Shaping a nanobody against a clostridial excisionase

We start with a nanobody modelled against a helix and neighbouring loops of an excisionase from Clostridia.

Target: MSYETVPGKETDPSRDQKYESPLMTFEEFLAYLKIGRTKGRELTRNPNYRFVVRIGRKVMVHKELLDDYLKKAAKYGLDI

Starting nanobody: QVQLQESGGGLVQAGGSLRLSCAASGRTASKYPIGWFRQAPGKEREFVTAIRRNGRPANYADSVKGRFTISRDNAKNTAYLQMNSLKPEDTAVYYCAGIGIDPDDPDTVYFYWGQGTQVTVSS

In silico complex, binder last:
């Protein structure tokens, strides 16, 4: 949808974009990888993984950083 | 740590074949994926291919697909690169590498490099 220029005001570009969280909940992460809770806990237990984000007691997963890690693992044949 | 030594390089005519070997010493090369990389004069080292610990190939660079085949024999701690239909542009020093994760930064890939073996393809 295109808009005519409106004199005197610009829309805030950040408000025109869909606001999606860069983080997945633990349950979303399990579903995303199609893995069980035991493997998910094993993966998120290591505090050195950049894709693991802790917010209080919650364990969250940064989707873009996880995708980057998965690309590396696939390229070189690394198991996770 | 794993120590790697390449062999099987040499001079070959265009269209010919060579088989490179990557022999590992140390405790268990089978703990690592093995990769092949190459570096032509004046160029950066480039990824050629890798093979998983279980012997299933992981990836091939587009420039070598269909011509090169990676394999490994874990009982012998050795990986192989079969190079067919060789071209002058395949001329390079070929390096094998064990591929691991840095235990202090698991997002960082670490390479245990071999010494390299020269492959020269004449036209």
């Amino acid at each position: 949808m295109s808009y005519e220029t409106v004199p005197g005001k610009e829309t805030d570009p950040s408000r025109d974009q869909k606001y999606e969280s860069p983080l997945m909940t633990f349950e979303e992460f399990l579903a995303y990888l199609k893995i069980g809770r035991t493997k998910g806990r094993e993966l998120t237990r290591n505090p050195n993984y950049r894709f693991v984000v802790r917010i209080g007691r919650k364990v969250m997963v940064h989707k873009e950083l996880l995708d980057d890690y998965l690309k590396k693992a696939a390229k070189y044949g690394l198991d996770i | 740590q794993v120590q790697l030594q390449e062999s099987g390089g040499g001079l070959v005519q265009a269209g010919g074949s060579l088989r490179l070997s990557c022999a590992a010493s140390g405790r268990t090369a089978s703990k690592y994926p093995i990769g092949w990389f190459r570096q032509a004069p004046g160029k950066e080292r480039e990824f050629v291919t890798a093979i998983r610990r279980n012997g299933r190939p992981a990836n091939y660079a587009d420039s070598v697909k269909g011509r090169f085949t990676i394999s490994r024999d874990n009982a012998k701690n050795t990986a192989y690169l079969q190079m067919n239909s060789l071209k002058p542009e395949d001329t390079a020093v070929y390096y094998c590498a064990g591929i691991g994760i840095d235990p202090d930064d698991p997002d960082t890939v670490y390479f245990y490099w071999g010494q390299g073996t020269q492959v020269t393809v004449s036209s």

Numbering is sequential along each chain, not by antibody convention. The nanobody's Phe47, Ala50, Ile99, Val109 and Phe111 gather around target Tyr76. Its CDR2 loop pairs Arg53 with target Asp79, while CDR3 reaches target Asn48, Tyr49 and Arg50. Every structure and binding outcome here is predicted, not measured. Each candidate mutates the parent, the best nanobody so far, and only an improvement replaces it.

Is binding up, down or flat after mutating asparagine 59 to tryptophan in CDR2? Up, by prediction. Asparagine rests against target Lys75, while tryptophan also reaches Ala74, so its broad ring probably covers more of the helix. This candidate becomes the parent.

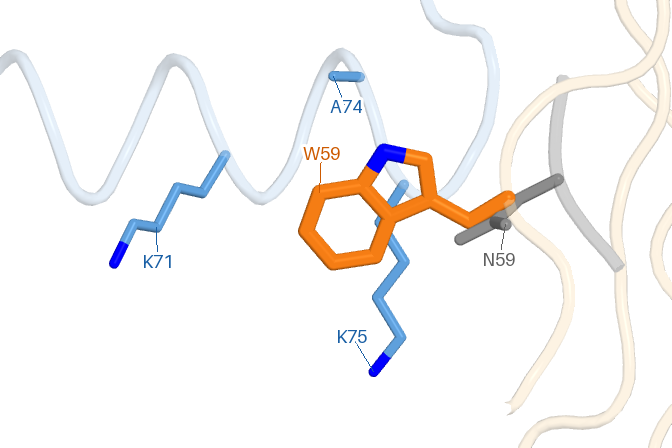
Asparagine 59 (old, gray) to tryptophan (new, orange), with target Lys71, Ala74 and Lys75 (blue). In every panel, a dashed line is a polar contact in that particular model; the text goes by what most predictions agree on, which may be fewer bonds.

Is proline 33 to valine, in CDR1, a neutral change? No, it is predicted to be detrimental. Proline lies against target Gly77 and Leu78, whereas the valine candidate cannot be placed reliably. The compact, rigid ring may suit that loop better than a branched side chain.

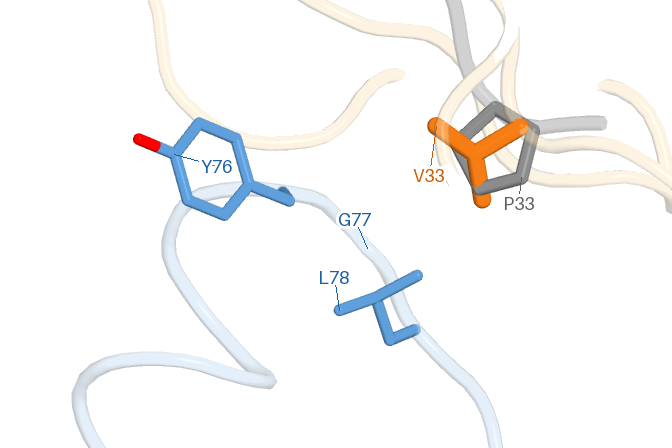
Proline 33 to valine, with target Tyr76, Gly77 and Leu78.

How does a candidate with alanine 58 to valine, proline 106 to lysine and aspartate 107 to tyrosine bind? Far more weakly than the parent, by prediction, with no dependable pose. Ala58 is peripheral, but Pro106 meets target Asn48 and Tyr49, and Asp107 forms a salt bridge with target Arg50. Adding positive charge and removing negative charge near that arginine may be costly.

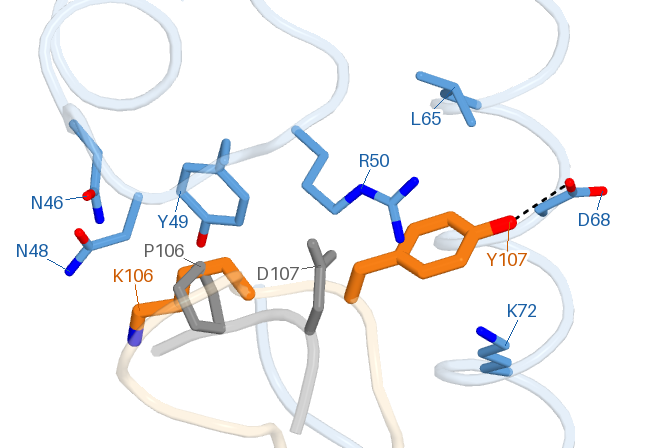
Proline 106 to lysine and aspartate 107 to tyrosine, with target Asn48, Tyr49 and Arg50.

What does threonine 108 to glutamate, in CDR3, do to binding? It leaves predicted binding about unchanged. Both side chains merely graze target Lys72. A salt bridge appears between the nanobody's Asp105 and target Arg50, without evident benefit, and the parent stays.

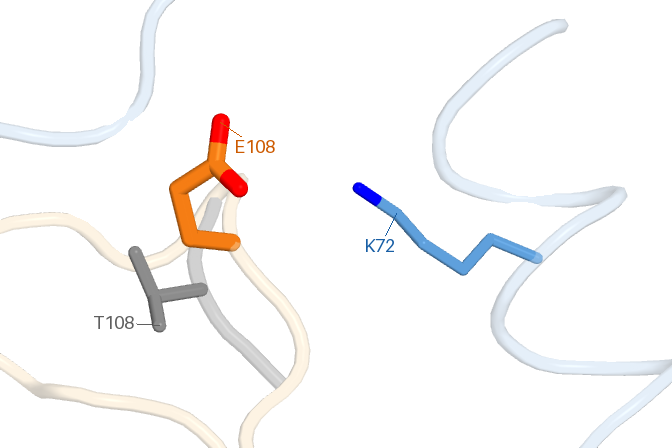
Threonine 108 to glutamate, with target Lys72.

Do arginine 53 to tyrosine and threonine 108 to serine impair binding? Yes, predicted binding is impaired. Tyrosine gives up the salt bridge to target Asp79 and finds no stable partner, while position 108 remains marginal. The nanobody's Phe37 and Trp59 also lose touch with target Tyr76 and Ala74, respectively. The lost charge pair is a plausible cause, though not isolated.

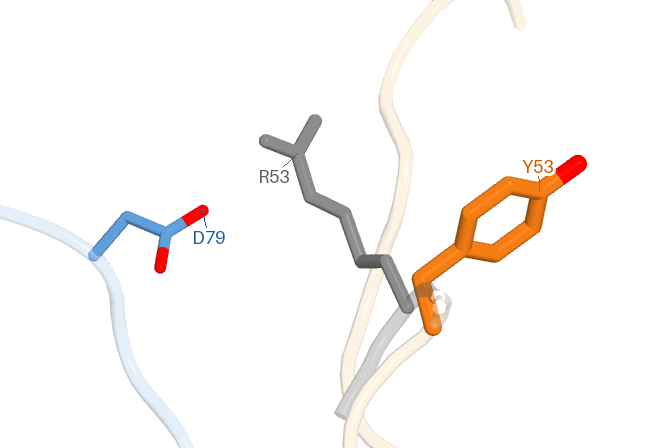
Arginine 53 to tyrosine, with target Asp79.

How would you describe the impact of valine 109 to proline, in CDR3? Strongly negative, the prediction suggests. Valine sits against target Lys72 and Tyr76, and with proline no convincing pose emerges. Proline restricts the backbone, perhaps in a way this version of the loop cannot accommodate.

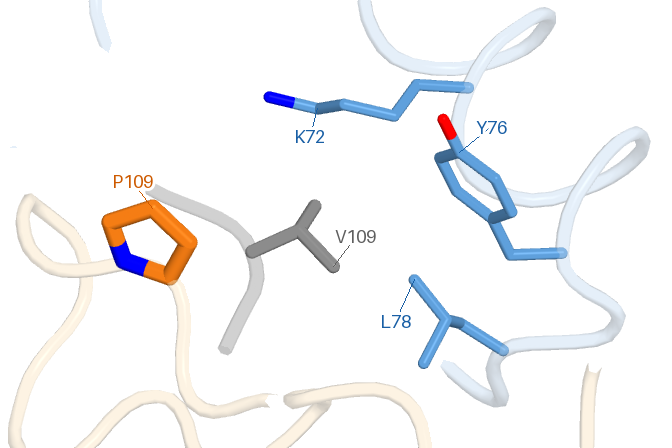
Valine 109 to proline, overlaid on the parent's pose, with target Lys72, Tyr76 and Leu78.

Is binding up, down or flat after glycine 100 to serine, threonine 108 to glutamate and valine 109 to proline? Up, by prediction, and this becomes the parent. Glu108 now forms salt bridges with target Arg50 and Lys72, Pro109 keeps valine's contacts, and Ser100, like glycine, only brushes target Leu78. Asp105 also pairs with target Arg50, and Asp107 gains target Tyr49. Alone, the glutamate is neutral and the proline harmful, so the mutations appear to cooperate, perhaps through loop shape.

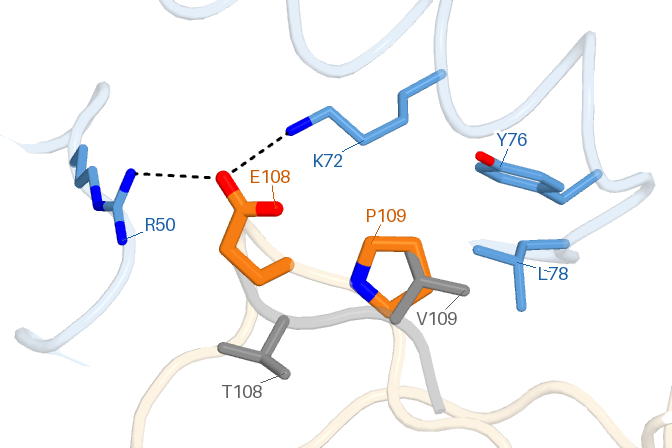
Threonine 108 to glutamate and valine 109 to proline, with target Arg50, Lys72 and Tyr76.

Is aspartate 105 to tyrosine, in CDR3, a neutral change? Yes, roughly neutral in prediction, so it is not kept. Packing against target Arg50 replaces a salt bridge. Asp107 gains target Phe51 and Tyr69, but Pro103 loses backbone hydrogen bonds to target Asn46 and Asn48, and Trp59 loses target Lys71. These changes may cancel.

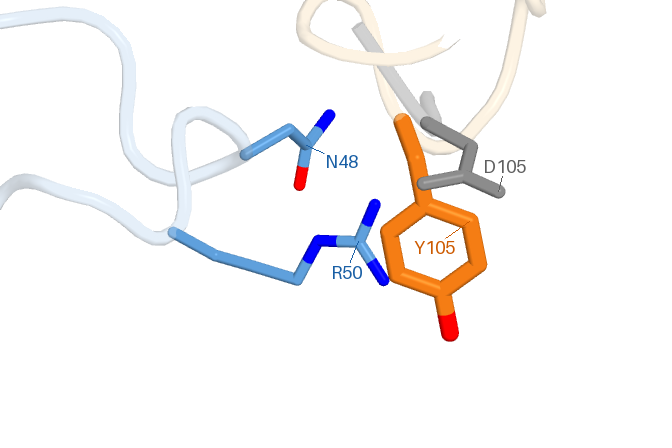
Aspartate 105 to tyrosine, with target Asn48 and Arg50.

How does a candidate with isoleucine 99 to methionine and aspartate 107 to phenylalanine bind? It is expected to bind far more weakly than the parent. Methionine keeps target Tyr76 but loses Leu78. Phenylalanine adds packing against target Phe51 and Tyr69 but forfeits the hydrogen bond to the Arg50 backbone. The added nonpolar contact apparently cannot repay the losses.

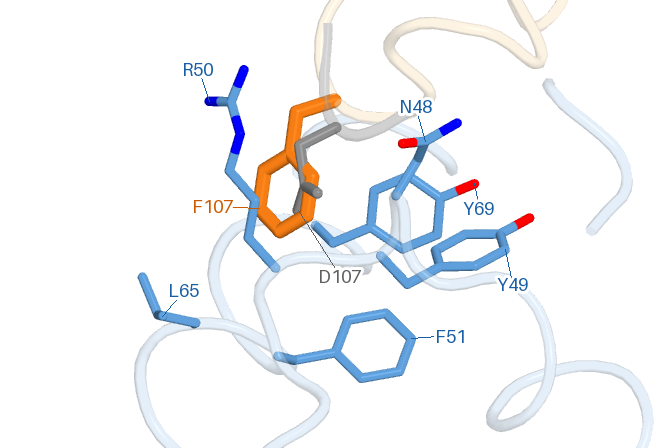
Aspartate 107 to phenylalanine, with target Tyr49, Arg50, Phe51 and Tyr69.

What do arginine 53 to tyrosine and proline 109 to glycine do? They severely impair predicted binding, leaving the pose uncertain. The candidate removes both the charge facing target Asp79 and the ring against target Lys72 and Tyr76. Glycine may also slacken CDR3.

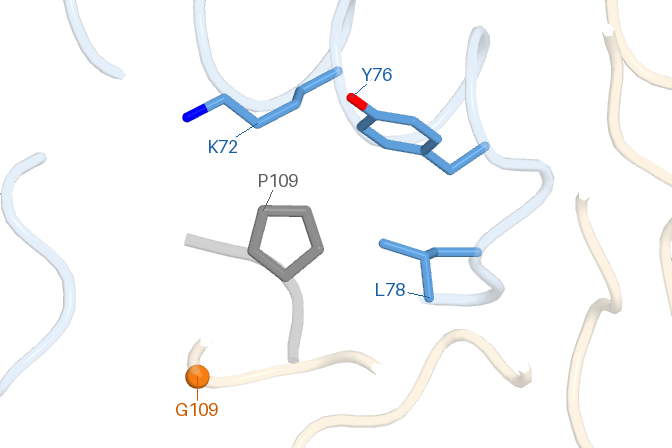
Proline 109 to glycine, overlaid on the parent's pose, with target Lys72 and Tyr76.

Do isoleucine 99 to valine, aspartate 104 to threonine and aspartate 107 to glutamate impair binding? Yes, predicted binding falls sharply, with no reliable placement. Asp104 only skims target Asn48, so suspicion falls on shortening Ile99, against target Tyr76 and Leu78, and lengthening Asp107, bonded to the target's Arg50 backbone. Similar chemistry need not mean similar fit.

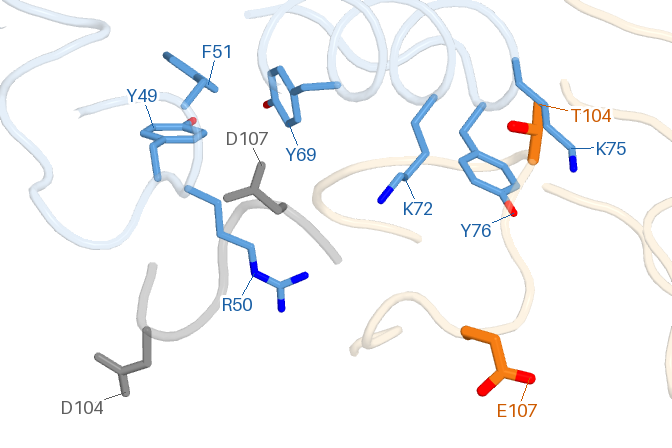
Aspartate 104 to threonine and aspartate 107 to glutamate, overlaid on the parent's pose, with target Tyr49, Arg50 and Lys72.

What is the impact of arginine 53 to asparagine with isoleucine 99 to threonine? Very negative, by prediction, and the pose is unresolved. Asparagine lacks the charge that pairs with target Asp79, and threonine is smaller and more polar than the isoleucine against target Tyr76 and Leu78. Either could be responsible.

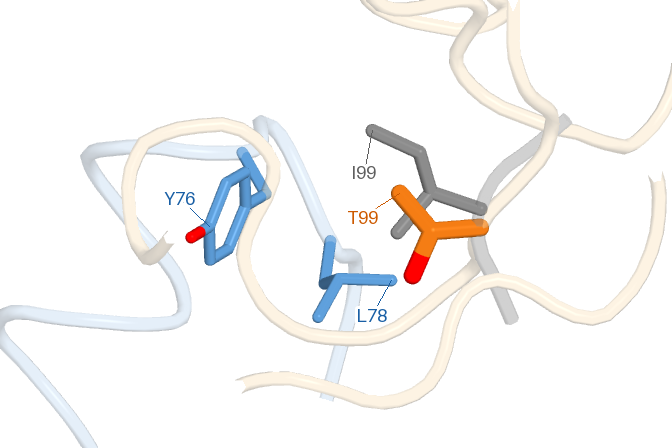
Isoleucine 99 to threonine, overlaid on the parent's pose, with target Tyr76 and Leu78.

Is binding up, down or flat after proline 106 to phenylalanine and phenylalanine 111 to alanine? Far down in prediction, with no trustworthy pose. The first puts bulk where proline meets target Asn48 and Tyr49, and the second strips a ring from beside target Tyr76. Crowding and a cavity may both contribute.

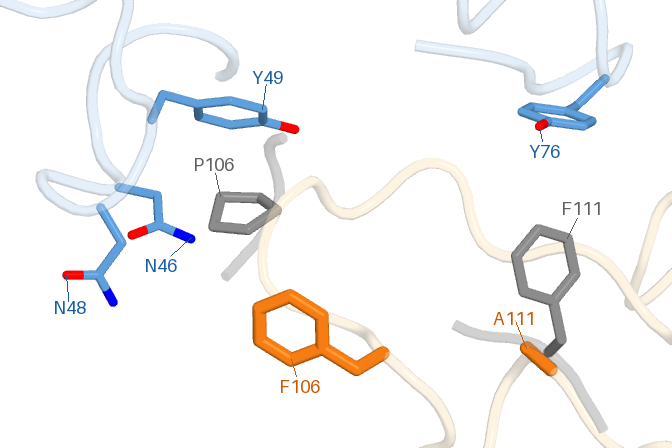
Proline 106 to phenylalanine and phenylalanine 111 to alanine, overlaid on the parent's pose, with target Asn48, Tyr49 and Tyr76.

Are arginine 52 to serine, arginine 53 to tyrosine and proline 103 to histidine neutral together? No, they are predicted to be detrimental, and the nanobody sits differently. Position 52 trades target Gly77 for a hydrogen bond to the Asp79 backbone, and 53 trades its salt bridge for a hydrogen bond to target Glu42. Position 103 leaves target Asn46 and Asn48 for Leu65. The new partners seem poorer substitutes.

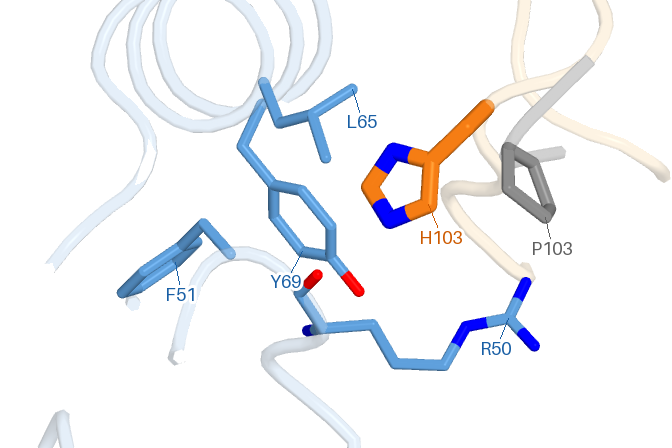
Proline 103 to histidine, the parent overlaid on the new pose, with target Phe51, Leu65 and Tyr69.

How does a candidate with isoleucine 101 to proline and aspartate 105 to tyrosine bind? More tightly than the parent, by prediction, so it takes over. Position 101 largely withdraws from target Leu78, and Tyr105 again swaps a salt bridge for packing. Asp107 gains target Phe51 and Tyr69, and Glu108 settles against target Arg50, while Pro103 and Asp107 lose backbone hydrogen bonds. Since the tyrosine alone is neutral, Pro101 appears to make the difference in its company. The contacts do not clearly say why, though a stiffer CDR3 is possible.

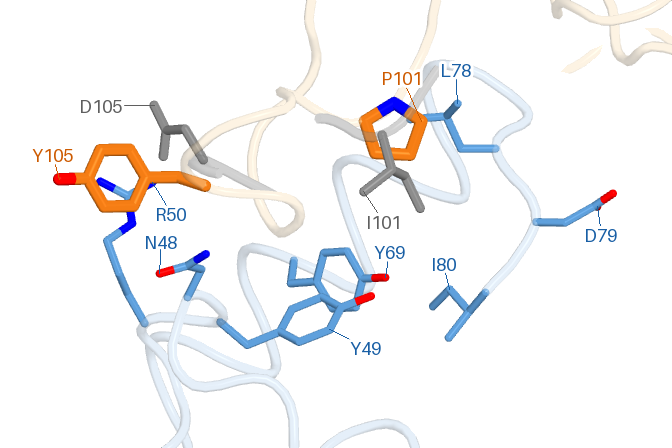
Isoleucine 101 to proline and aspartate 105 to tyrosine, with target Asn48, Arg50 and Leu78.

What do proline 106 to glutamate and aspartate 107 to glycine do? They greatly impair predicted binding, and the pose shifts. The original pair covers target Asn48 through Phe51 and Tyr69, but the replacements scarcely reach Arg50. Glu108 loses that arginine too, suggesting that its neighbours hold it in place.

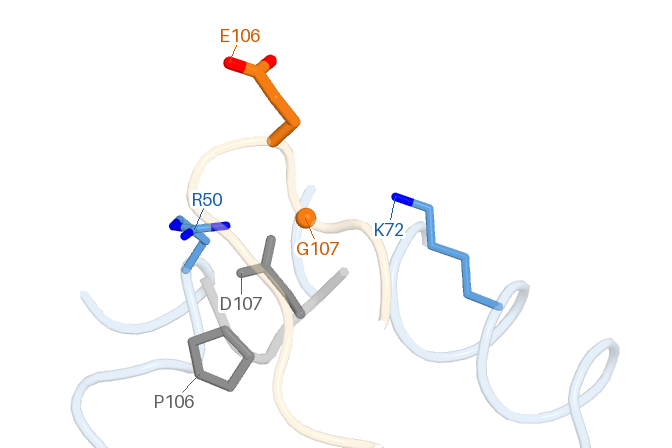
Proline 106 to glutamate and aspartate 107 to glycine, the parent overlaid on the new pose, with target Arg50 and Lys72.

Do tryptophan 59 to tyrosine, aspartate 104 to asparagine and tyrosine 105 to glutamate impair binding? Yes, modelled binding weakens. Tyr59 keeps target Lys75 but loses Lys71 and Ala74, while positions 104 and 105 keep their partners. The smaller ring is the likeliest cause, though untested alone.

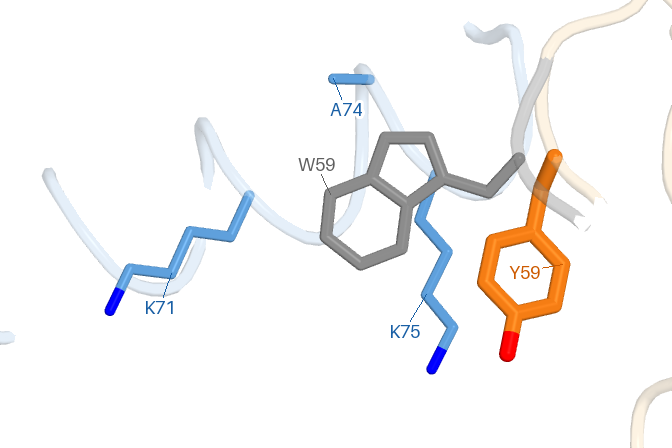
Tryptophan 59 to tyrosine, with target Lys71, Ala74 and Lys75.

How would you describe the impact of proline 106 to aspartate with glutamate 108 to proline? Heavily negative, by prediction. Asp106 exchanges packing against target Asn48 and Tyr49 for a backbone hydrogen bond to Arg50, and Pro108 loses the salt bridges to target Arg50 and Lys72. Ile99 and Asp107 shed contacts too, so the disturbance seems to spread through CDR3.

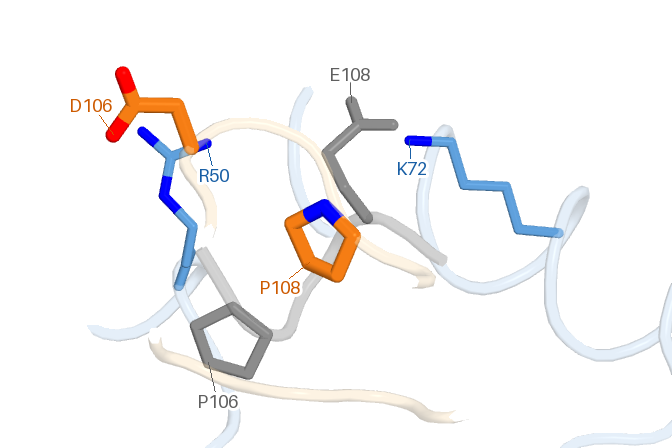
Proline 106 to aspartate and glutamate 108 to proline, the parent overlaid on the new pose, with target Arg50 and Lys72.

The best design carries forward Trp59, Ser100, Pro101, Tyr105, Glu108 and Pro109. It is predicted to bind far better than the start, with a confidently modelled interface.

Final nanobody: QVQLQESGGGLVQAGGSLRLSCAASGRTASKYPIGWFRQAPGKEREFVTAIRRNGRPAWYADSVKGRFTISRDNAKNTAYLQMNSLKPEDTAVYYCAGISPDPDYPDEPYFYWGQGTQVTVSS

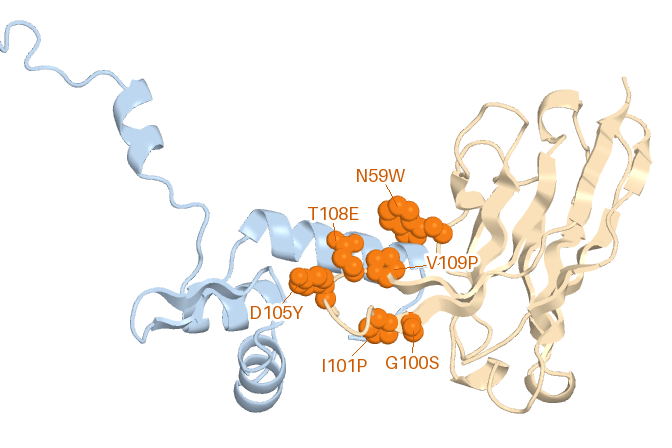
The final complex, target pale blue and nanobody pale orange, with mutated side chains as orange spheres.

So what does this target want? The predictions favor a nonpolar cradle for its Tyr76, built from the nanobody's Phe37, Phe47, Ala50, Ile99, Pro109 and Phe111, with a broad ring at 59 along the helix and prolines at 33 and 106 against the loops. They also favor matched charges: arginine at 53 for target Asp79, aspartate at 107 for target Arg50 and its backbone, and glutamate at 108 for target Arg50 and Lys72. Pro109 is favored only alongside Ser100 and Glu108, and Pro101 is tested only with Tyr105. Judging mostly from combined mutations, the predictions argue against shrinking the cradle, removing those charges or replacing Pro106 and Asp107, even when a substitute offers new contacts.